# Reading a helical binder against a DUF309 protein, one mutation at a time

An arginine gives this site its character. It sits in a helix of the target, long and positively charged, with an aspartate next to it and a patch of leucine and alanine within reach of the same binder side chains. A binder here has to deal with charge and grease side by side. Acidic residues and a proline complete the surface.

The target is a DUF309 domain-containing protein from a Chloroflexota bacterium, and the sequence shown may be only one domain of it. The binder is a small helical protein of 74 residues.

Target sequence: MSSDQLAGVTPADEAFVAAFHADQLSNQGFHHRDHLRLAWIQIRRLGLERASDDVTSGIRHFAAHHGSAERYNETMTRFWLRVVGIGIRRHPELTFNELLAAEPHLLDKGLPLRHWSRERMNRDDAKQQWIEPDLRPMPAL

Starting binder sequence: QLLKKLKANTITISEFLDLFIKVYNENGGGEALDDEDIDFIKSAFRLHKRRKENLFPLFLFFLFYFKEKKKKKK

Predicted complex (target, then binder):
């Protein structure tokens, strides 16, 4: 049984994650959609809790590997994991591209700022750990 | 012609892509859509067809999305 029977996780998706973990992906070629794809694959494979631990650790390492450790933001990373997880729960049958088509707000990089003020999201504690939003509560899982 | 088919949800995937690429290029889309972009458009089209959802809002969404994507690549 191949992984592509688990809600559209394909061998190419598995190769993408393997390349990410092996530091084989460039920073310049790793965009918001790639962050969402990583989250989607890992949530499908591991469930939200384990995926959150894996993806936060991986993105922190990725930022450090490319000389940008100070840009890493734990609250931001966990926010995106949660909203992708909500999207998967709403549409368990969809592939990644289909999920993005059904939930286009996932492609809006500004979405976190509907929940946190810019000042609060830029705080050092937000970068180091999850902090609660100040503007709008997170939707329930 | 194709616009009528788009609004009537009778447009084929090839026609949708042809129309989209034409409009995208005419609206100052400087960079070509890559294979990942095309696969995304195709996946969305197939989903909307399968669910019998309107393709015209999807078309407009992609015009906005790819215009912004180029604007935000820097």
């Amino acid at each position: 049984m191949s992984s592509d029977q688990l809600a559209g996780v394909t061998p190419a998706d598995e190769a993408f994650v393997a390349a990410f973990h092996a530091d084989q992906l460039s920073n310049q070629g790793f965009h918001h959609r790639d962050h969402l794809r990583l989250a989607w694959i890992q949530i499908r494979r591991l469930g939200l809790e384990r995926a959150s631990d894996d993806v936060t650790s991986g993105i922190r390492h990725f930022a450090a590997h490319h000389g940008s450790a100070e840009r890493y933001n734990e609250t931001m990373t966990r926010f995106w994991l949660r909203v992708v997880g909500i999207g998967i729960r709403r549409h368990p049958e969809l592939t990644f591209n289909e999920l993005l088509a059904a939930e286009p707000h996932l492609l809006d990089k500004g979405l976190p700022l509907r929940h946190w003020s810019r000042e609060r999201m830029n705080r050092d504690d937000a970068k180091q750990q999850w902090i609660e939003p100040d503007l709008r509560p997170m939707p329930a899982l | 012609q194709l616009l009528k088919k788009l609004k009537a949800n009778t447009i084929t995937i090839s026609e949708f892509l042809d129309l989209f690429i034409k409009v995208y290029n005419e609206n100052g889309g400087g960079e070509a859509l890559d294979d990942e972009d095309i696969d995304f458009i195709k996946s969305a089209f197939r989903l909307h067809k399968r669910r019998k959802e309107n393709l015209f809002p999807l078309f407009l969404f992609f015009l906005f999305y790819f215009k912004e994507k180029k604007k935000k690549k820097k």

Structures and outcomes alike are computed: a prediction model's view of the interface settles each comparison, and nothing is measured in an assay.

In the starting model, helix 3 of the binder supplies most of the contacts. Its Phe40 lies against the target's Arg33, Asn97, Leu100, Ala101 and Leu107, while Glu36, Arg50 and Arg51 pair with charged target residues. Helix 4 adds Phe61 and Tyr65. Each mutant below is compared with the current lead, the best design up to that point.

## Isoleucine for Phe40, histidine for Arg50

Both mutations fall on helix 3 of the binder. Phe40 covers the target's Arg33, Asn97, Leu100, Ala101 and Leu107, and Arg50 forms a salt bridge with the target's Glu98. The mutant is predicted to bind more weakly, so the starting design remains the current lead. The model gives no reliable placement for either new side chain, so their contacts cannot be read. A likely reason is that isoleucine lacks the aromatic ring and histidine carries less positive charge, but the two effects cannot be separated.

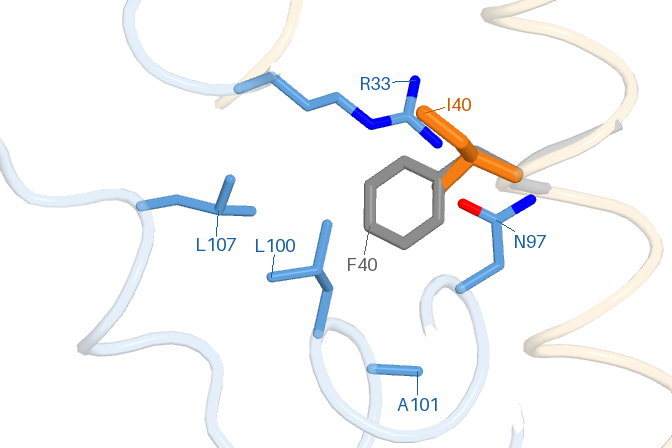
The binder mutation Phe40 to isoleucine, laid onto the earlier design's pose, with the old side chain in gray, the new one in orange and the target's Arg33, Asn97, Leu100, Ala101 and Leu107 in blue. Only one of the repeated predictions is pictured each time, with dashes for its possible hydrogen bonds; the text counts only contacts that most of the models share.

## Phenylalanine for His48

His48, also on the binder's helix 3, only grazes the target's Ala101. With phenylalanine in its place, the mutant comes out far ahead in the prediction and becomes the current lead. Phe48 now rests firmly against Ala101. This is a single mutation, so the gain belongs to it, probably because a greasy ring suits an alanine surface better than a polar one does.

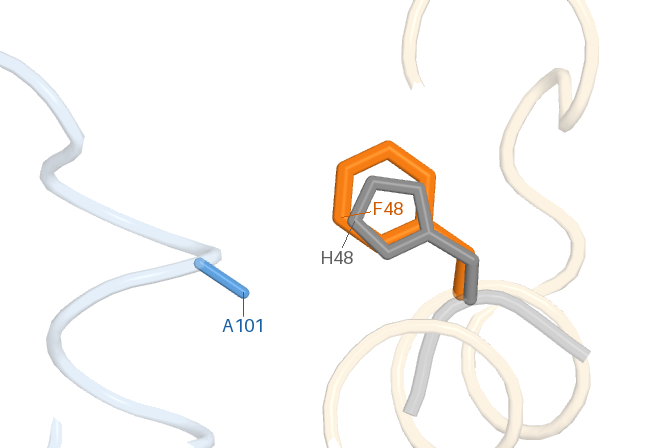
The binder mutation His48 to phenylalanine, beside the target's Ala101.

## Glutamine for Glu36, valine for Phe48

Glu36 forms a salt bridge with the target's Arg33, though it also sits near Asp34, which has the same charge. Phe48 covers the target's Ala101. Changing both gives a mutant predicted to bind much more weakly, and the current lead stands. Gln36 still lies against Arg33 but has no charge to pair with it, and Val48 makes no lasting contact with the target. Lost charge and lost aromatic bulk may both contribute.

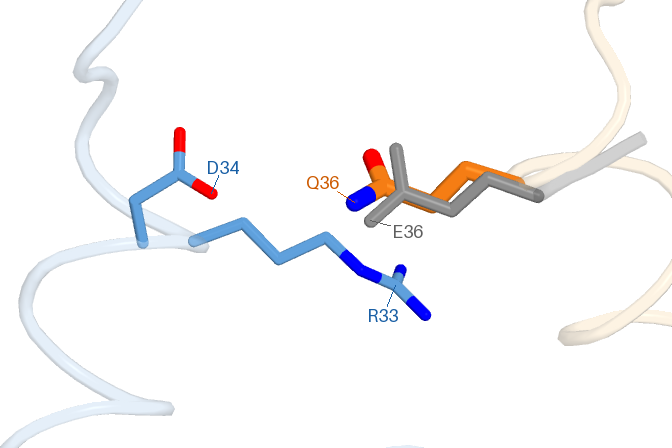
The binder mutation Glu36 to glutamine, with the target's Arg33 and Asp34.

## Glutamate for Asp39, glycine for Ala44

These two helix 3 residues sit at the margin of the interface: Asp39 skims the target's Asn97, and Ala44 skims Ala101. The prediction puts this mutant ahead, and both mutations are carried forward. Their own contacts remain as slight as before, while the binder's Arg51 now also reaches the target's Leu94. The contacts do not show which mutation helps, or why.

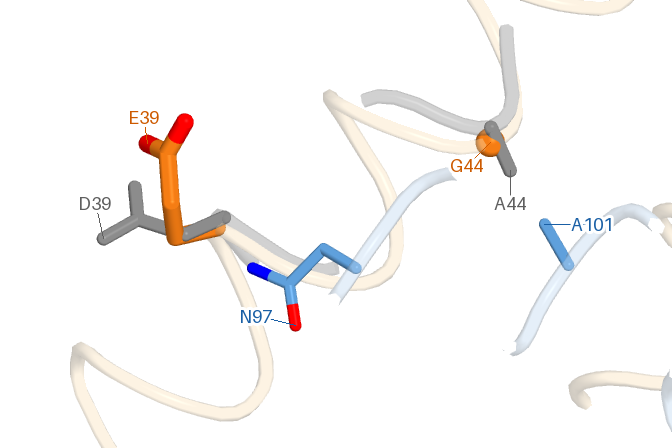
The binder mutations Asp39 to glutamate and Ala44 to glycine, near the target's Asn97 and Ala101.

## Glutamine for Glu36, histidine for Phe40, leucine for Arg51

In the current lead, Glu36 lies only at the edge of the target's Arg33. Phe40 covers Asn97, Leu100, Ala101 and Leu107, and Arg51 hydrogen-bonds to His91, pairs with Glu93 and lies along Leu94. The triple mutant falls far behind in the prediction, and the current lead is kept. The binder settles in a different pose, with His40 against the target's Thr10 and Pro11, Leu51 against Phe16, and Gln36 touching nothing lasting. Losing an aromatic anchor and a positive charge together plausibly loosens the original placement.

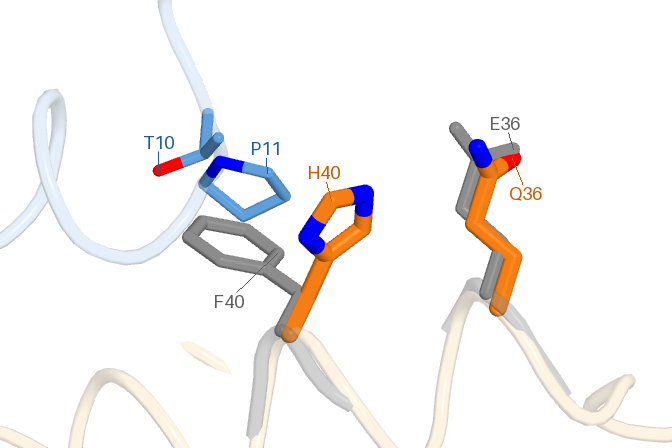
The binder mutations Phe40 to histidine and Glu36 to glutamine, with the old binder laid onto the new pose and the target's Thr10 and Pro11 drawn.

## Glycine for Phe61

Phe61, on the binder's helix 4, leans on the target's Pro104 and Leu107. Glycine removes the whole side chain. Weaker binding is predicted, and the mutation is dropped. Gly61 keeps no lasting contact with the target, and since nothing else is changed, the loss points to the missing aromatic bulk.

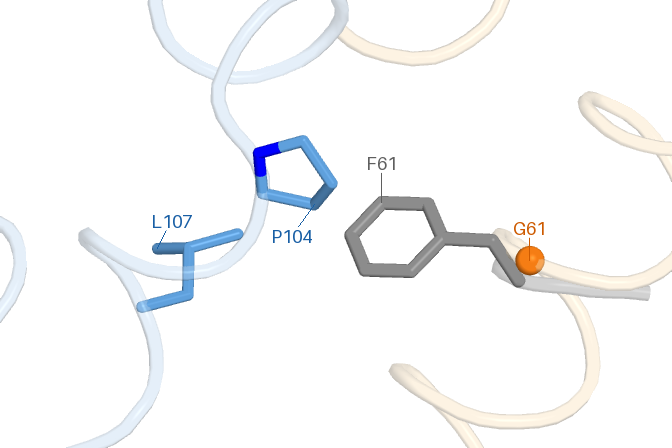
The binder mutation Phe61 to glycine, with the target's Pro104 and Leu107.

## Alanine for Ser43

Ser43 sits in the middle of helix 3 against the target's Asn97. The alanine mutant is predicted to bind about as tightly as the current lead, which stays unchanged. Ala43 still lies against Asn97, although the binder's Arg51 loses its hydrogen bond to His91 and its contact with Leu94. A small side chain seems to be enough here, with or without the hydroxyl.

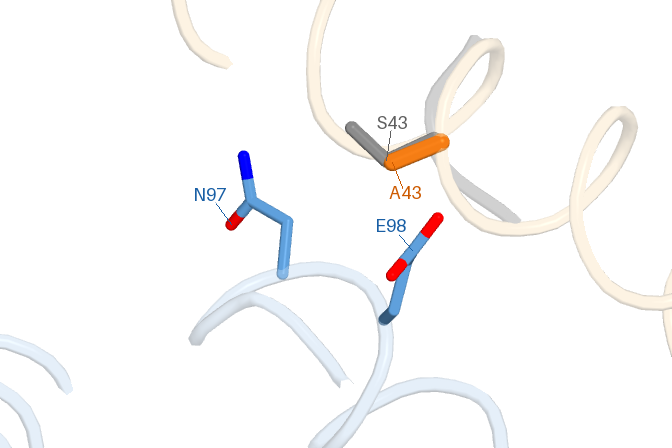
The binder mutation Ser43 to alanine, with the target's Asn97 and Glu98.

## Isoleucine for Leu33, alanine for Ser43, serine for Phe64

The alanine at position 43 returns, now with two partners. Ser43 touches the target's Asn97, while Leu33, in a loop, and Phe64, on helix 4, have no lasting contact with the target. This mutant comes out ahead in the prediction and becomes the current lead, carrying all three mutations. Ala43 keeps Asn97, and the other two positions still touch nothing. Alanine alone made little difference, so the gain probably involves Ile33, Ser64 or the combination, but the contacts do not explain it.

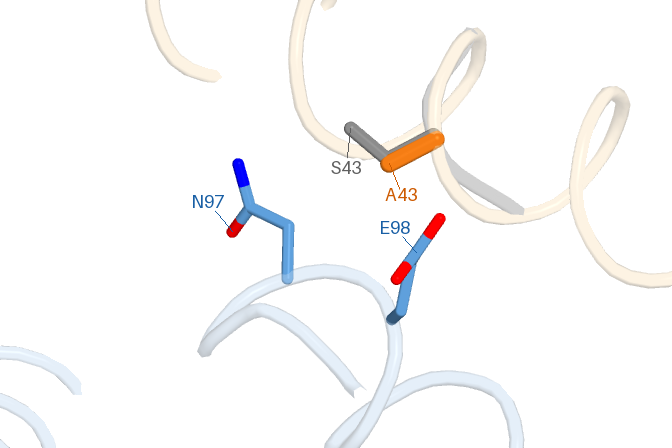
The binder mutation Ser43 to alanine in the triple mutant, with the target's Asn97 and Glu98.

## Arginine for Ala43

Now the small Ala43, resting against the target's Asn97, gives way to a long, charged arginine. The mutant is predicted to bind far more weakly, and Ala43 stays. The model cannot place Arg43 reliably, so there are no contacts to interpret. Size is the likely problem: both side chains accepted here, serine and alanine, are small.

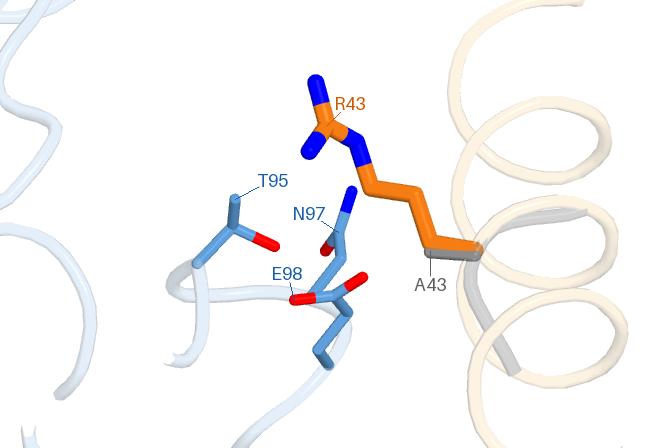
The binder mutation Ala43 to arginine, laid onto the earlier design's pose, with the target's Thr95, Asn97 and Glu98.

## Lysine for Glu36, proline for Glu39, glutamine for Phe40

Glu36 again holds a salt bridge with the target's Arg33, with Asp34 nearby. Glu39 grazes Asn97, and Phe40 spans Arg33, Asn97, Leu100, Ala101 and Leu107. Changing all three puts the mutant far behind in the prediction, and none is kept. Lys36 contacts nothing lasting, Pro39 still grazes Asn97, and Gln40 keeps Asn97 and hydrogen-bonds to Arg33 but leaves the leucines and alanine. Phe48 presses more fully on Ala101, evidently without making up the difference. A polar side chain replacing an aromatic one, a reversed charge and a proline within a helix are all plausible causes.

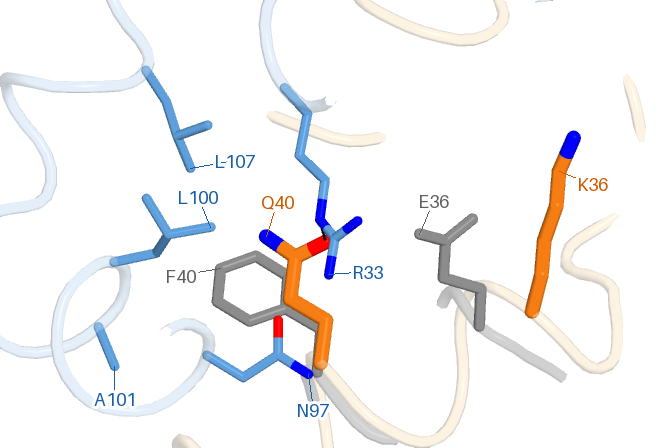
The binder mutations Phe40 to glutamine and Glu36 to lysine, with the target's Arg33, Asn97, Leu100, Ala101 and Leu107.

## Phenylalanine for Ile21, leucine for Ala32, glutamate for Arg51

Only one of these binder residues reaches the target: Arg51, which forms a salt bridge with Glu93. Ile21 on helix 2 and Ala32 in a loop do not. Much weaker binding is predicted, and the current lead holds. Glu51 has no lasting contact, and the other two positions remain clear of the target, while Phe48 gains on Ala101. Placing a negative charge near the target's Glu93 probably hurts, though the other mutations may add to the loss.

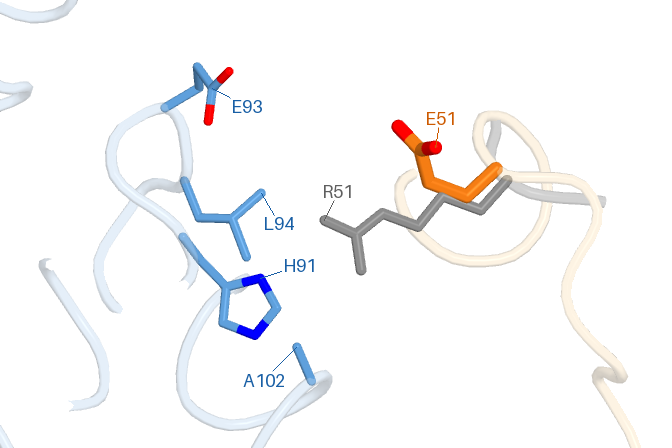
The binder mutation Arg51 to glutamate, with the target's His91, Glu93, Leu94 and Ala102.

## Isoleucine for Leu2, threonine for Phe48

Leu2, on the binder's helix 1, is away from the target. Phe48 makes only a light contact with Ala101 in this lead. The double mutant comes out behind in the prediction and is set aside. Thr48 loses even that light contact, and Ile2 gains none. The smaller, more polar threonine is the likelier cause, but the pair was not separated.

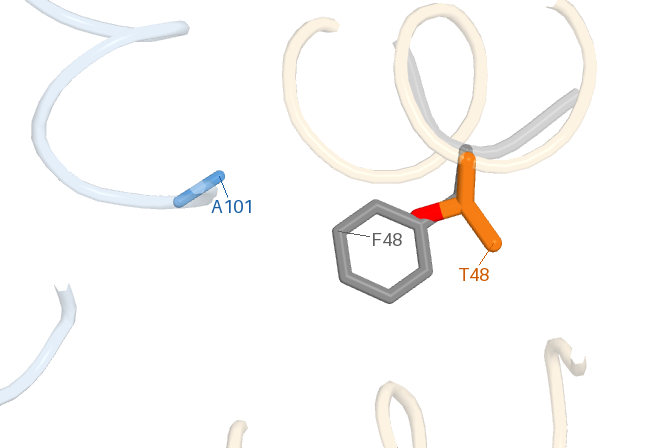
The binder mutation Phe48 to threonine, beside the target's Ala101.

## Lysine for Glu36, asparagine for Phe40, tyrosine for Arg50

Three main contacts change at once: Glu36 with the target's Arg33, Phe40 with its broad patch from Arg33 to Leu107, and Arg50 with Glu98. The prediction is for far weaker binding, leaving the current lead in place. The binder shifts to another pose, where Asn40 meets the target's Pro11 and neither Lys36 nor Tyr50 finds a lasting contact. Removing both salt bridges and the aromatic anchor probably leaves little to hold the original pose.

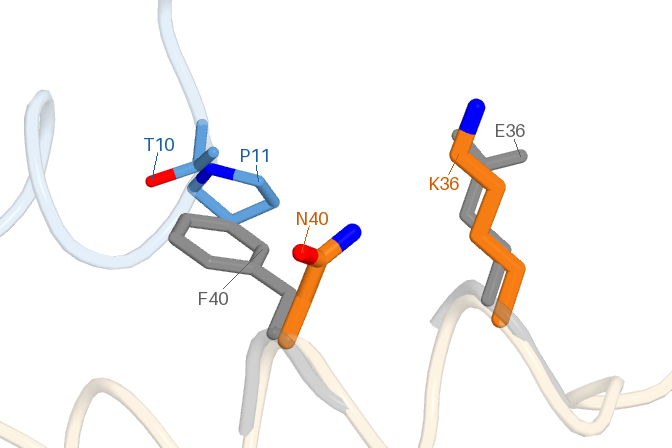
The binder mutations Phe40 to asparagine and Glu36 to lysine, with the old binder laid onto the new pose and the target's Thr10 and Pro11 drawn.

## Leucine for Glu39, methionine for Phe40

Here Phe40 gives way to another greasy residue, while Glu39, which grazes the target's Asn97, loses its charge. This mutant is predicted to bind more weakly and is not adopted. Met40 keeps Leu100 and Leu107 but loses Arg33, Asn97 and Ala101, and Leu39 still only grazes Asn97. Ala43 gains Glu98 and Phe48 gains Ala101. Greasiness without a ring may not be enough at position 40, although Leu39 could share the blame.

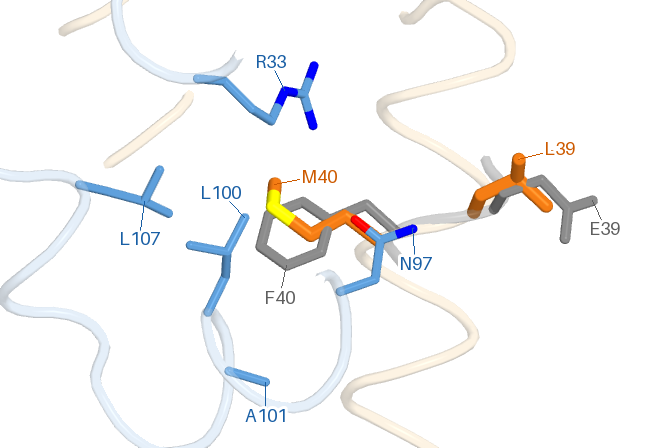
The binder mutations Phe40 to methionine and Glu39 to leucine, with the target's Arg33, Asn97, Leu100, Ala101 and Leu107.

## Isoleucine for Glu39, lysine for Arg50

Lysine keeps the positive charge of Arg50, which pairs with the target's Glu98. Isoleucine takes the place of Glu39 at the edge of Asn97. In the prediction the mutant lands behind the current lead, which survives. Lys50 makes no lasting contact with Glu98, Ile39 grazes Asn97 as before, and Phe48 gains on Ala101. The lost salt bridge is a plausible reason, but the change at position 39 clouds it.

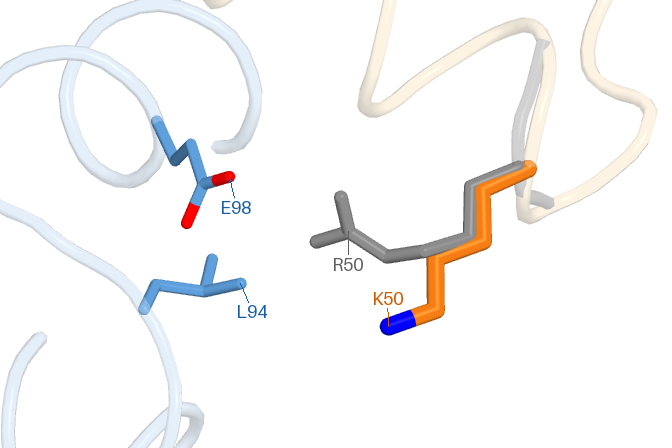
The binder mutation Arg50 to lysine, with the target's Leu94 and Glu98.

## Arginine for Glu36, glutamine for Glu39

Glu36 pairs with the target's Arg33 and sits close to the like-charged Asp34, so arginine reverses the arrangement. Glu39, grazing Asn97, becomes neutral. The prediction hardly separates this mutant from the current lead, which is retained. Arg36 now pairs with Asp34 and sits close to the like-charged Arg33, while Gln39 still grazes Asn97. One salt bridge appears to stand in for the other.

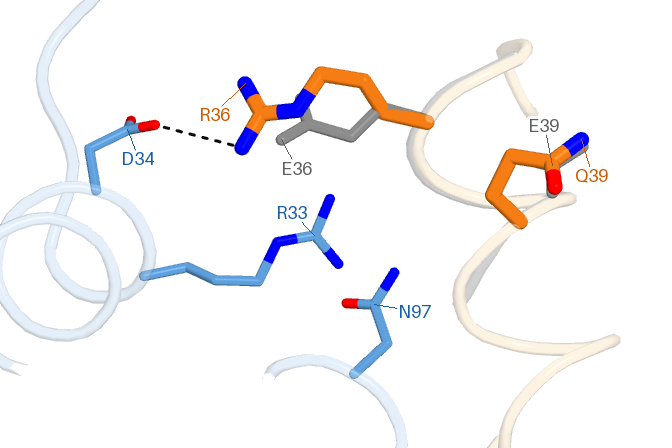
The binder mutations Glu36 to arginine and Glu39 to glutamine, with the target's Arg33, Asp34 and Asn97.

## Lysine for Leu2, phenylalanine for Tyr65

Tyr65, on helix 4, lies against the target's Leu107. Leu2 makes no lasting contact. The model expects weaker binding from this mutant, and neither mutation is kept. Phe65 still covers Leu107, and Lys2 remains away from the target, so the contacts do not explain the loss. The missing hydroxyl of Tyr65 and the new charge at position 2 both remain possible causes.

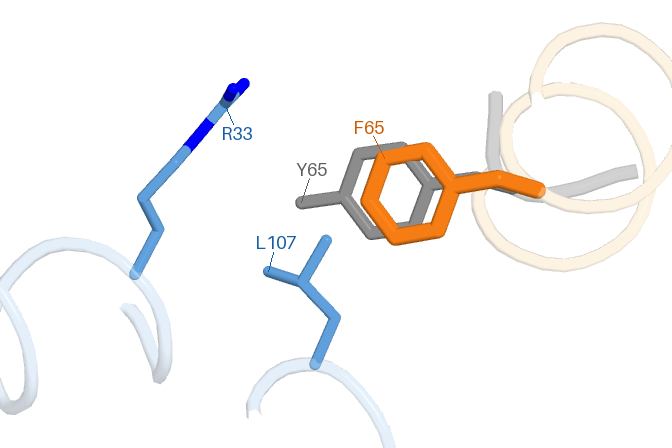
The binder mutation Tyr65 to phenylalanine, with the target's Arg33 and Leu107.

## Tyrosine for Phe40, Leu47 and Phe61

Three greasy binder residues each become tyrosine: Phe40 on its broad patch, Leu47 against the target's Leu94, Glu98 and Ala102, and Phe61 against Pro104. The mutant is predicted to bind far more weakly, and the current lead stays. Tyr40 loses Leu107 but hydrogen-bonds to the backbone of Leu100, Tyr47 loses Glu98, and Tyr61 keeps Pro104. Ala43 gains Glu98. Most contacts survive, so they explain little of the drop; adding polar hydroxyls to greasy surfaces may be part of it.

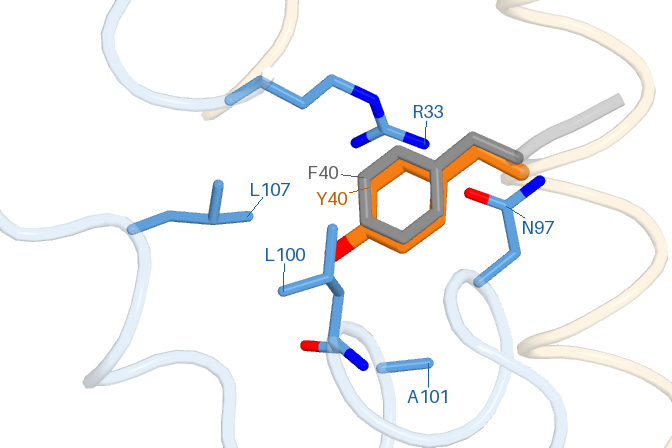
The binder mutation Phe40 to tyrosine, with the target's Arg33, Asn97, Leu100, Ala101 and Leu107.

## Aspartate for Glu39, tryptophan for Arg50, aspartate for Tyr65

Glu39 returns to the starting design's aspartate at the edge of the target's Asn97. Arg50 loses the charge that pairs with Glu98, and Tyr65 loses the ring that covers Leu107. This mutant comes out far behind in the prediction, and the current lead is unchanged. None of the three new side chains is placed reliably. Losing a salt bridge and setting a negative charge near a leucine are both likely to hurt, in unknown shares.

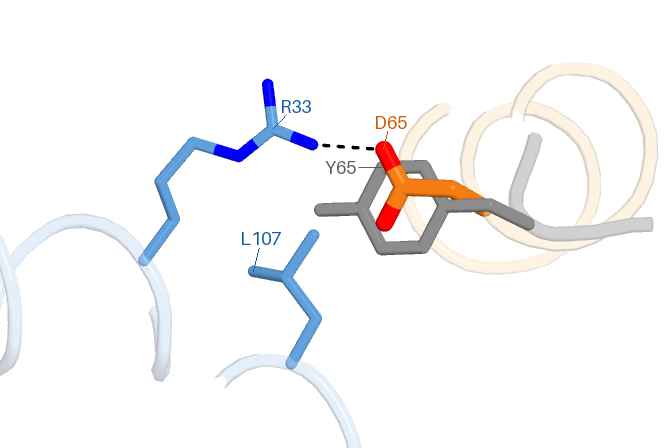
The binder mutation Tyr65 to aspartate, with the target's Arg33 and Leu107.

## The overall best design

The best design is the current lead that has stood since isoleucine, alanine and serine entered at positions 33, 43 and 64. It also carries Phe48, Glu39 and Gly44, and is predicted to bind far more tightly than the starting binder.

Final binder sequence: QLLKKLKANTITISEFLDLFIKVYNENGGGEAIDDEDIEFIKAGFRLFKRRKENLFPLFLFFLSYFKEKKKKKK

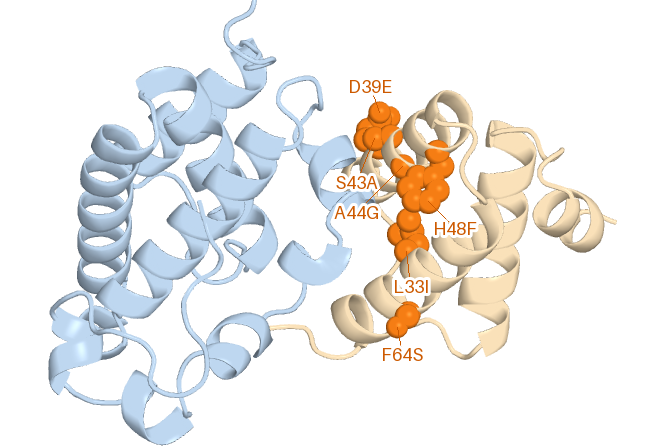
The whole final complex, with the target in pale blue, the binder in pale orange and the side chains that differ from the start as orange spheres.

## What this target wants from a binder

The predictions favor an aromatic, purely greasy side chain at binder position 40, facing the target's Arg33, Asn97, Leu100, Ala101 and Leu107. Isoleucine, histidine, glutamine, asparagine, methionine and tyrosine all come out behind there, though always alongside other mutations. Position 48 favors phenylalanine against Ala101, the clearest single gain. On helix 4, Phe61 earns its place beside Pro104, and Tyr65 beside Leu107 is best left alone, with less certainty.

Charge should match the target's. Arginine is favored at positions 50 and 51, facing Glu98 and Glu93, and every replacement tried there falls behind, again in company. Position 36 can apparently carry either sign, pairing with Arg33 or Asp34, whereas the mutants with neutral glutamine do poorly. Lysine also does poorly there, but only beside changes at position 40.

Position 43 wants a small residue against Asn97, and a long, charged one is best avoided. Leu47 is worth keeping, though its only test was a shared one. Finally, the gains that came with changes at positions 33, 39, 44 and 64 are not explained by contacts, so they are better treated as leads to test separately than as rules.